Client: The target is a GNAT family acetyltransferase from Kribbella, possibly just one domain: MITSLDLTDRTLAERLLAIQHAAYAVEAELIGFDGIPPLQEDLAGLMSSTEHWLGRYDGTVLVGAVAYELAPDSVEISRLIVDPAHARRGHGRALLDHLDQLEPRPISLVSTGSANTPAVSLYKARGYTELGQIEVAPGIHITQFRRESGSARSRSTTPAGRRSAASPEPK

The starting design is a 63-residue minibinder: MKEIELNIFGRKVKIPEEVLDALFELFPKVSRKELRELLKSGEDKVKVAEEYYEDLLRRMAVR

Predicted structure:
Amino acid sequence: MITSLDLTDRTLAERLLAIQHAAYAVEAELIGFDGIPPLQEDLAGLMSSTEHWLGRYDGTVLVGAVAYELAPDSVEISRLIVDPAHARRGHGRALLDHLDQLEPRPISLVSTGSANTPAVSLYKARGYTELGQIEVAPGIHITQFRRESGSARSRSTTPAGRRSAASPEPK
Amino acid sequence: MKEIELNIFGRKVKIPEEVLDALFELFPKVSRKELRELLKSGEDKVKVAEEYYEDLLRRMAVR
Repeated sequence: MITSLDLTDRTLAERLLAIQHAAYAVEAELIGFDGIPPLQEDLAGLMSSTEHWLGRYDGTVLVGAVAYELAPDSVEISRLIVDPAHARRGHGRALLDHLDQLEPRPISLVSTGSANTPAVSLYKARGYTELGQIEVAPGIHITQFRRESGSARSRSTTPAGRRSAASPEPK
Repeated sequence: MKEIELNIFGRKVKIPEEVLDALFELFPKVSRKELRELLKSGEDKVKVAEEYYEDLLRRMAVR
């Protein structure tokens, strides 16, 4: 099950932070660099996030989440995290599928550490094109990805504005 | 062989000028709208690049 997360709920935020720290610790090990702000973030920082968040549940247990920002023509995925204890069970794909259905845009953007082979493979398999690599520290590169809806077999053709978990609009 | 110094979260990082030039050739495709607008407003390219690199580090999407 996937639903919007309310980060003002402290118990939820504590579980999400634990997932975030665990996921970024794996990232830091894969790329050999731990100067990653989400790895250093504390509870207050996470609870003050202004991004949109979707959570993936296995039963009643939160096991992953995606954070994103919206613009008229684009979605930027800023965090995609899966509890390492639940890795390789399709949770990352499920989150991205749901986001594509919920917030269709002609352009989708995401970045990850270049040495994070599982993440790089996930985005390539979903039709993202590698735009380039940027060295952010000596020997440490981030790969940037962009997906355009017209250039790949669309995985998201769902009409915009359909949200099963959205709060009802007044009037 | 010129190097440009960036300040990324208080860390000094030196990159070849060619890397900075390559970034700005790709900038419309890789940067957020807010940073592109900052660049168009006349902000210093080195400062825009610093903000871009900091943003990349904040927004590394793992799995």

Where do they meet?

Consultant: The binder's tail, R59 to R63, lies among target Y24, E27, S78 to I81 and S111, making backbone hydrogen bonds. Its third helix covers target P37, I134 and V136, while binder R32 and R59 reach nearby glutamates. All structures and binding outcomes here are computed, from predicted complexes and their interface scores, rather than measured.

Client: How does I15M+M60Y compare with the start, our first incumbent?

Consultant: Binder I15 has no lasting contact. M60 lies against target E27, I36 and I142, with a backbone hydrogen bond to Y24. The variant is inferior by the score. It has no reliable predicted placement, so neither mutation can be singled out.

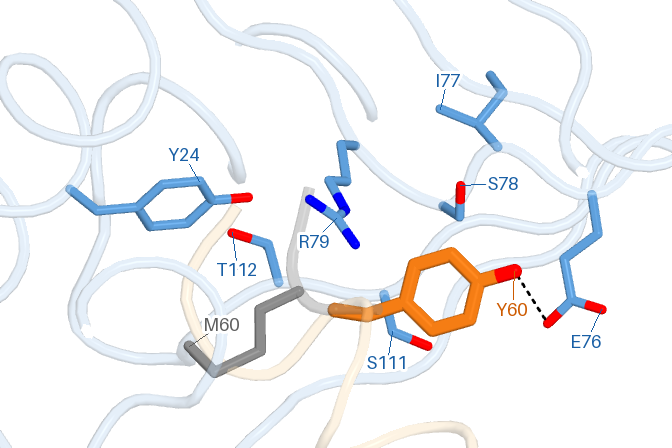
M60Y near target Y24, S78 and S111, with the old side chain gray, the new one orange and target residues blue. Dashes in these pictures mark polar contacts in a single prediction; a bond that most other predictions lack is treated as absent in the text.

Client: What about I15M+L26R+L57F?

Consultant: Besides the uninvolved I15, this changes L26, which grazes target L131, and L57, which rests on target P37 and V136. It comes out inferior, with a placement too uncertain to interpret.

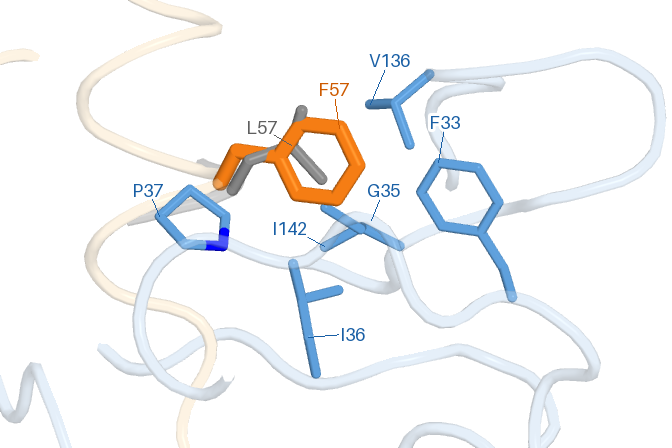
L57F with target F33, P37 and V136.

Client: And V30R+E34R+L57F?

Consultant: Binder V30 leans on target Q144, E34 has no regular partner, and L57 covers target P37 and V136. The score finds the variant inferior, and no dependable complex emerges.

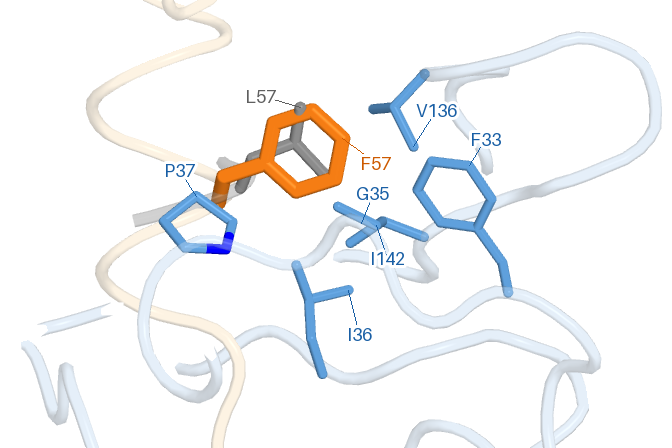
L57F beside target I36, P37 and V136.

Client: How does L23F+L26R+L57F fare?

Consultant: In the first helix, L23 and L26 brush target I134 and L131 respectively, while L57 sits on target P37 and V136. This too is inferior, with no trustworthy contacts to read.

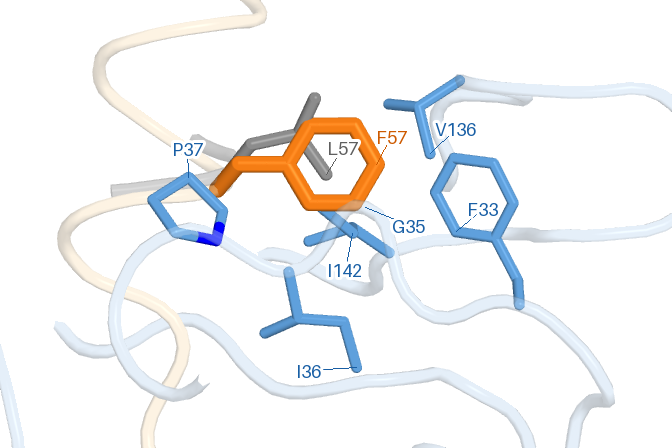
L57F among target F33, P37 and I142.

Client: What does L57F do alone?

Consultant: Only the leucine against target P37 and V136 changes. The result is inferior, and the placement is again uncertain. This mutation therefore suffices to unsettle the starting design, and may mask its companions' effects in the earlier combinations.

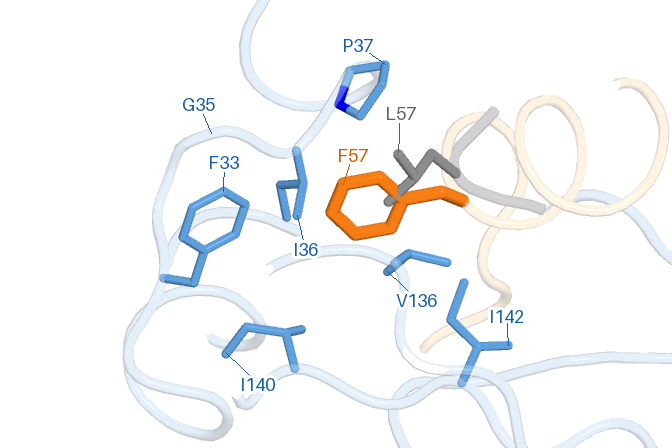
L57F with target P37, V136 and I140.

Client: What about Y53I?

Consultant: Y53, in the third helix, lies across target I134 and V136. The variant is superior by the score and becomes the incumbent. I53 keeps the V136 contact, and binder I15, P16 and L23 gain target A137, E135 and I134 respectively, though a few contacts elsewhere lapse. A smaller hydrophobic side chain probably lets the binder settle closer to this strand.

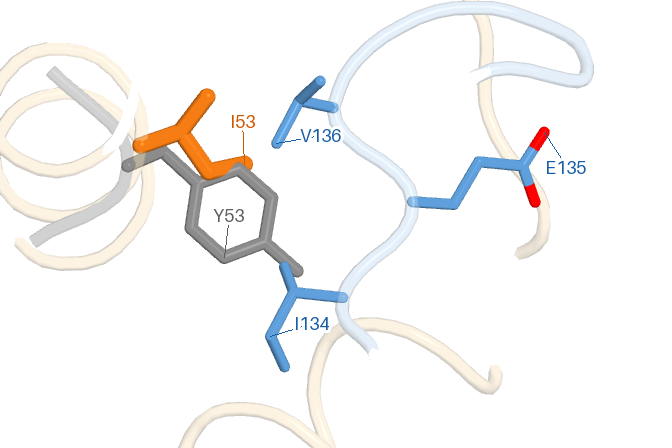
Y53I beside target I134, E135 and V136.

Client: And L57F on that background?

Consultant: L57 now touches target V136 and I142. The variant is far inferior, without a credible placement. The ring may disturb how the helix seats, but there are no contacts to confirm that.

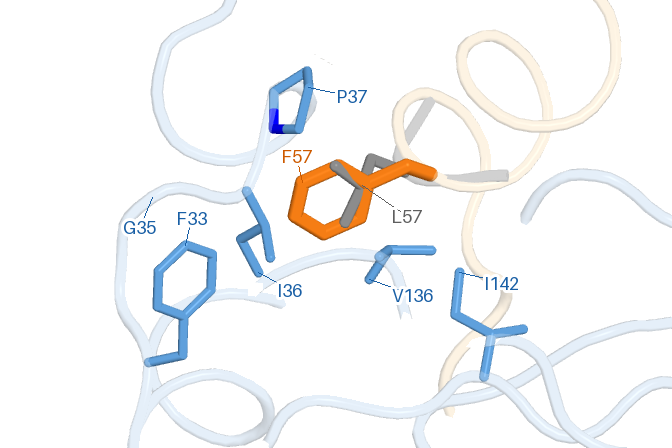
L57F near target F33, V136 and I142.

Client: What happens with L20V?

Consultant: L20, in the first helix, has no consistent target contact. By the score, the variant is inferior. Valine makes none either, but binder L26 loses target G132 and A61 loses its hydrogen bond to target Y123, despite gains elsewhere. Valine is shorter and less suited to helices, so the effect may pass through the binder's fold.

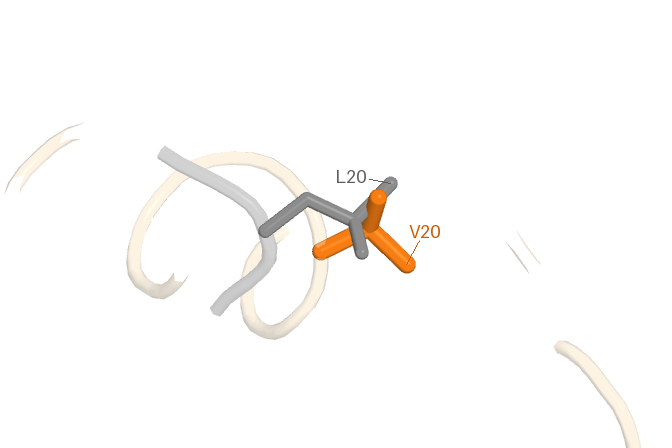
L20V, with no target residue close enough to draw.

Client: How about L26R+E51K?

Consultant: Binder L26 rests against target L131, G132 and I134, while the binder's E51 has no regular partner. This variant is superior and takes over as incumbent. R26 retains L131 and G132 and hydrogen-bonds to target Q144 and the Q133 backbone. Arginine plausibly suits this spot because its stem packs while its tip donates hydrogen bonds. K51 makes no lasting contact, but its charge could matter, so the credit stays with the pair.

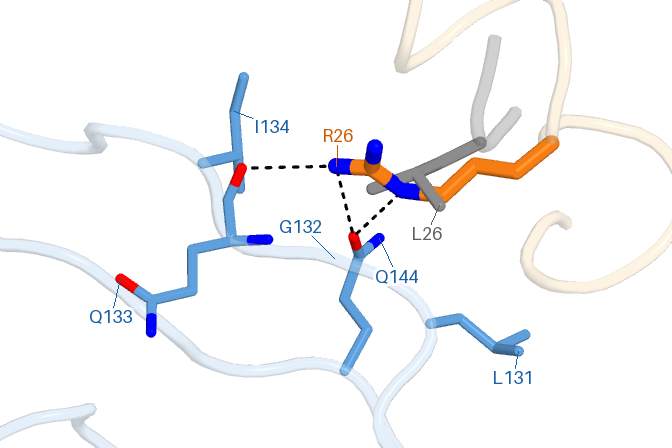
L26R with target L131, G132, Q133 and Q144.

Client: What of I8M+Y52E+R58Q?

Consultant: Binder I8 skims target V136, Y52 hydrogen-bonds to target Q144, and R58 lies against target P37. The score rates it far inferior, and the complex becomes uncertain. Removing an aromatic ring and a positive charge near an acidic surface could both hurt, but the causes cannot be separated.

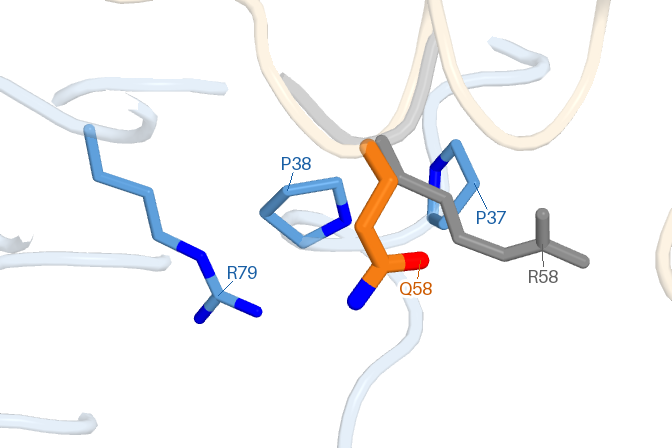
R58Q beside target P37, P38 and R79.

Client: And L23F by itself?

Consultant: L23 only brushes target I134 and Q144. The variant proves inferior. F23 makes fuller contact with I134, and other contacts appear too, so the contacts do not explain the decline.

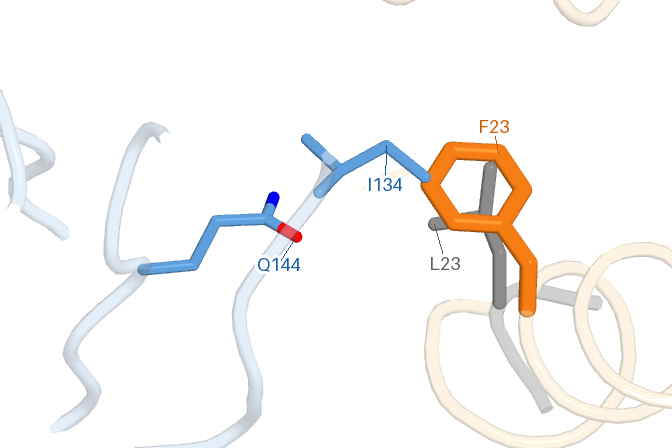
L23F with target I134 and Q144.

Client: What does K14A+R59Y do?

Consultant: Binder K14 grazes target E135. R59 touches target S78 and forms a salt bridge with E76. The pair is inferior by the score. A14 loses touch, and Y59 keeps only S78. Removing positive charges beside glutamates is a plausible cost, though neither mutation is isolated.

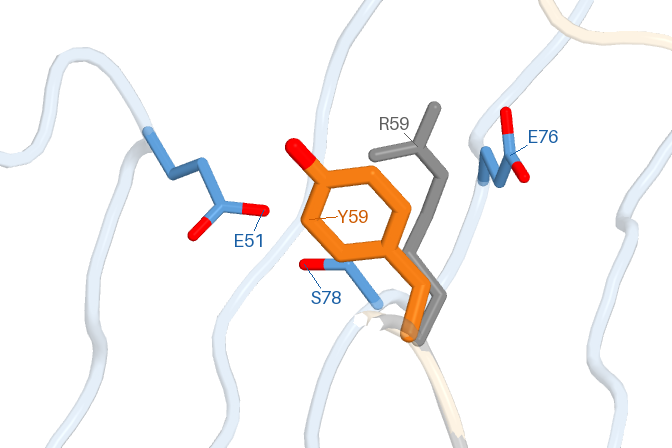
R59Y near target E51, E76 and S78.

Client: How does K14T+L23F+M60Y compare?

Consultant: K14 lightly touches target E135, and L23 target I134 and Q144. M60 contacts target E27 and I142, with a backbone hydrogen bond to Y24. The variant is superior, and all three mutations enter the incumbent. T14 still skims E135, and F23 rests on I134. Y60 keeps methionine's contacts, adds packing with target Y24, I36, S111 and T112, hydrogen-bonds to E27, and pairs backbones with S78. A ring with a polar tip seems suited to this mixed pocket. Still, M60Y is not isolated, and it belongs to an inferior variant with I15M on the starting design, so context appears to matter.

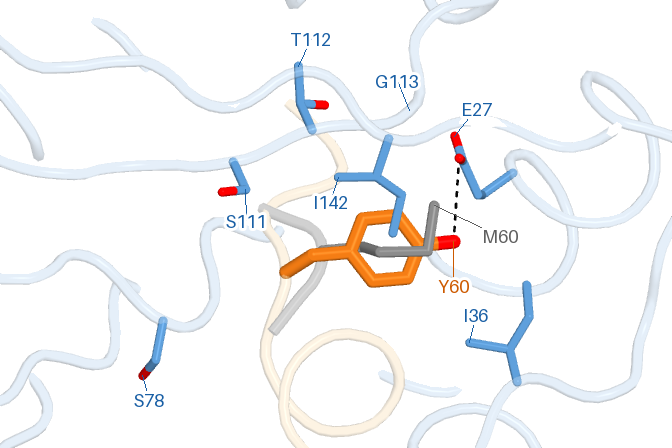
M60Y among target E27, I36, S111 and I142.

Client: What about V30R alone?

Consultant: V30 sits against target Q144. This variant is far inferior. R30 finds no stable partner, binder R26 loses target G132 and Q133, and K29 loses its backbone hydrogen bond to target R146. The long, charged side chain probably displaces the first helix from these strands.

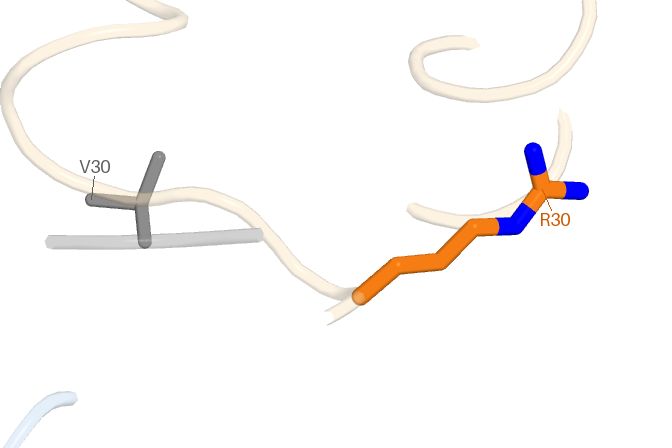
V30R, with the old binder laid onto the new pose and no target residue close enough to draw.

Client: And V30R+E34R+L57F on this incumbent?

Consultant: V30 contacts target Q144, E34 is unengaged, and L57 lies on target P37 and V136. By the score it is far inferior. R30 forms salt bridges with target E69 and E76, and F57 adds target F33 and I36, but binder K29 loses target R146. The new contacts apparently fail to compensate for a disturbed first helix.

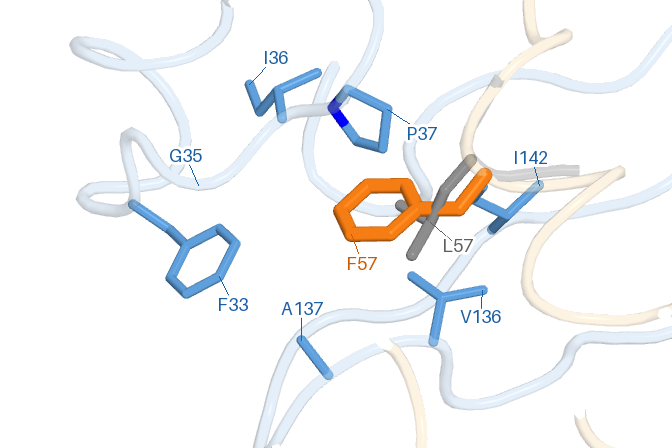
L57F with target F33, I36, P37 and V136.

Client: What does I15M do unaccompanied?

Consultant: I15, in the binder's second strand, now just reaches target E135. The variant is inferior. M15 contacts target I134 and binder K29 gains a salt bridge to target E76, but K29 and V30 lose target R146 and Q144. Methionine may nudge the neighboring helix out of position.

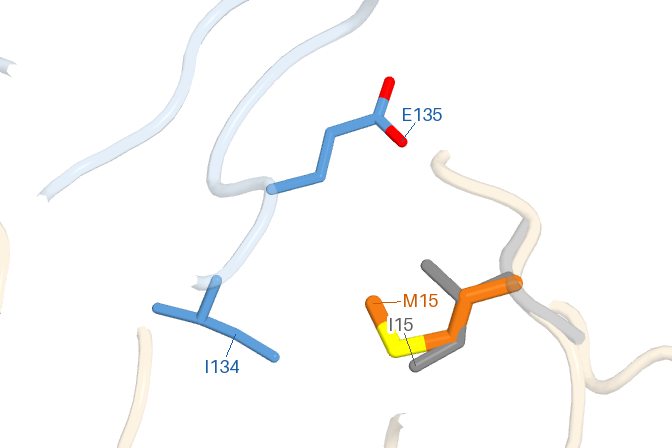
I15M beside target I134 and E135.

Client: How about K12R+R58I?

Consultant: Binder K12 grazes target P138. R58 rests on target P37 and has a backbone hydrogen bond with R79. The outcome is far inferior. R12 makes no lasting contact, and I58 keeps P37 without the hydrogen bond. A branched residue might distort the helix end leading into the tail, although K12R could contribute.

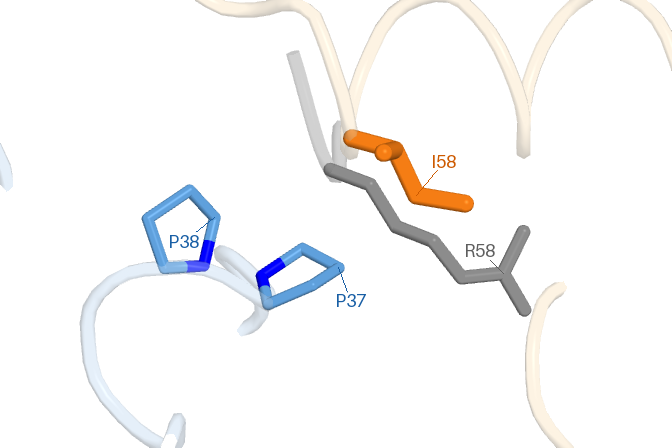
R58I with target P37 and P38.

Client: And I15M+L20V+E34R?

Consultant: I15 brushes target E135, while L20 and E34 have no regular target partners. The score puts this variant far inferior to the incumbent. M15 reaches target I134, V20 stays unengaged, and R34 skims target E69. Binder R26 and K29 lose their hydrogen bonds to target Q133 and R146, again suggesting a shifted first helix.

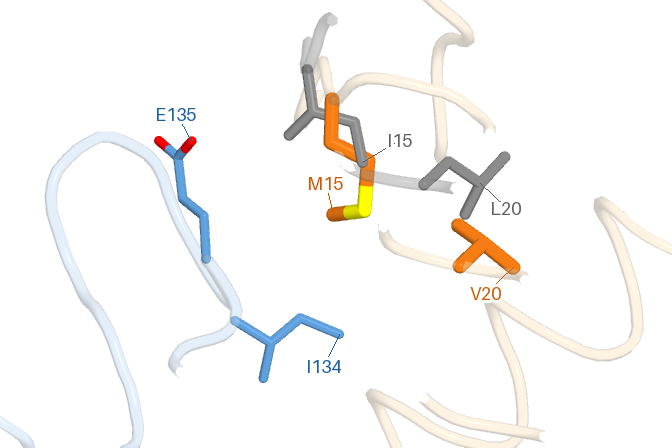
I15M and L20V, with target I134 and E135.

Client: What about E34R+L57F?

Consultant: E34 is away from the contacts, and L57 covers target P37 and V136. The variant is inferior. R34 finds no partner. F57 spreads onto target F33 and I36, while binder V30 loses target Q144 and R32 loses packing with target E69. The ring can be accommodated here, but perhaps only by shifting the binder.

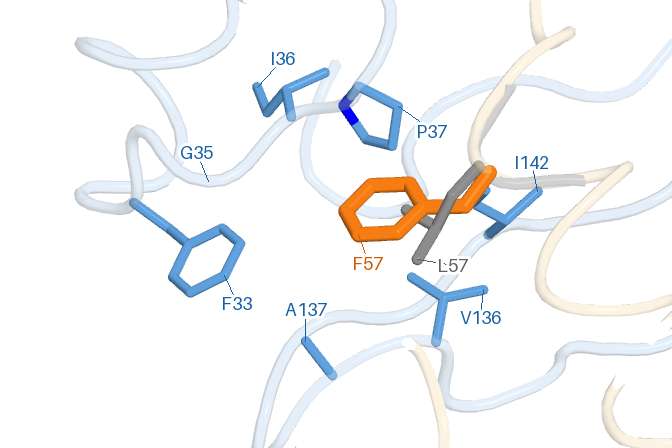
L57F among target F33, P37, V136 and A137.

Client: Which design is best overall?

Consultant: The one carrying K14T+L23F+L26R+E51K+Y53I+M60Y. It is far superior to the start by the score, and its interface is predicted with confidence.

Its sequence is: MKEIELNIFGRKVTIPEEVLDAFFERFPKVSRKELRELLKSGEDKVKVAEKYIEDLLRRYAVR

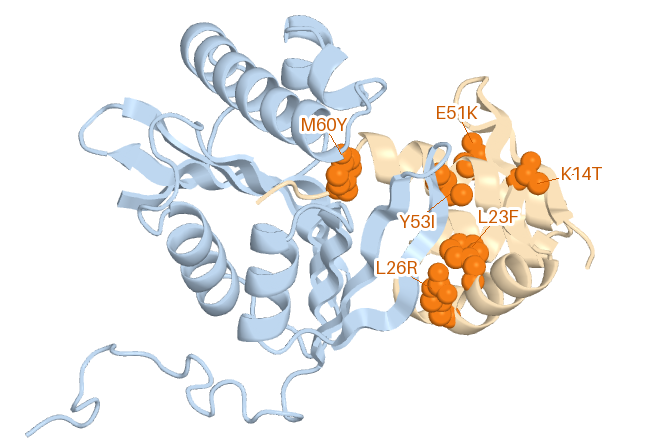
The whole final complex, with the target pale blue, the binder pale orange and side chains differing from the start as orange spheres.

Client: So what does this target want from a binder?

Consultant: The predictions favor a tail whose backbone hydrogen-bonds to target S78, L80 and S111. In the best design, Y60 fills the pocket by target E27, I36 and I142, followed by small A61, hydrophobic V62 and R63.

Over target P37, I134 and V136, they favor moderate aliphatic side chains, isoleucine at binder 53 and leucine at 57. Along target L131 to Q133, Q144 and R146, the favored arrangement has hydrogen-bonding R26 and Y52, a compact V30, and K29 within reach of R146. Binder R32 complements the target's acidic E51, E69 and E76, and R58 and R59 are worth keeping, though that evidence comes from combined mutations.

The predictions discourage phenylalanine at 57, arginine at 30, methionine at 15 and valine at 20. F23 succeeds only in combination. Above all, they discourage buying new contacts at the expense of the first helix's hold on the target's strands.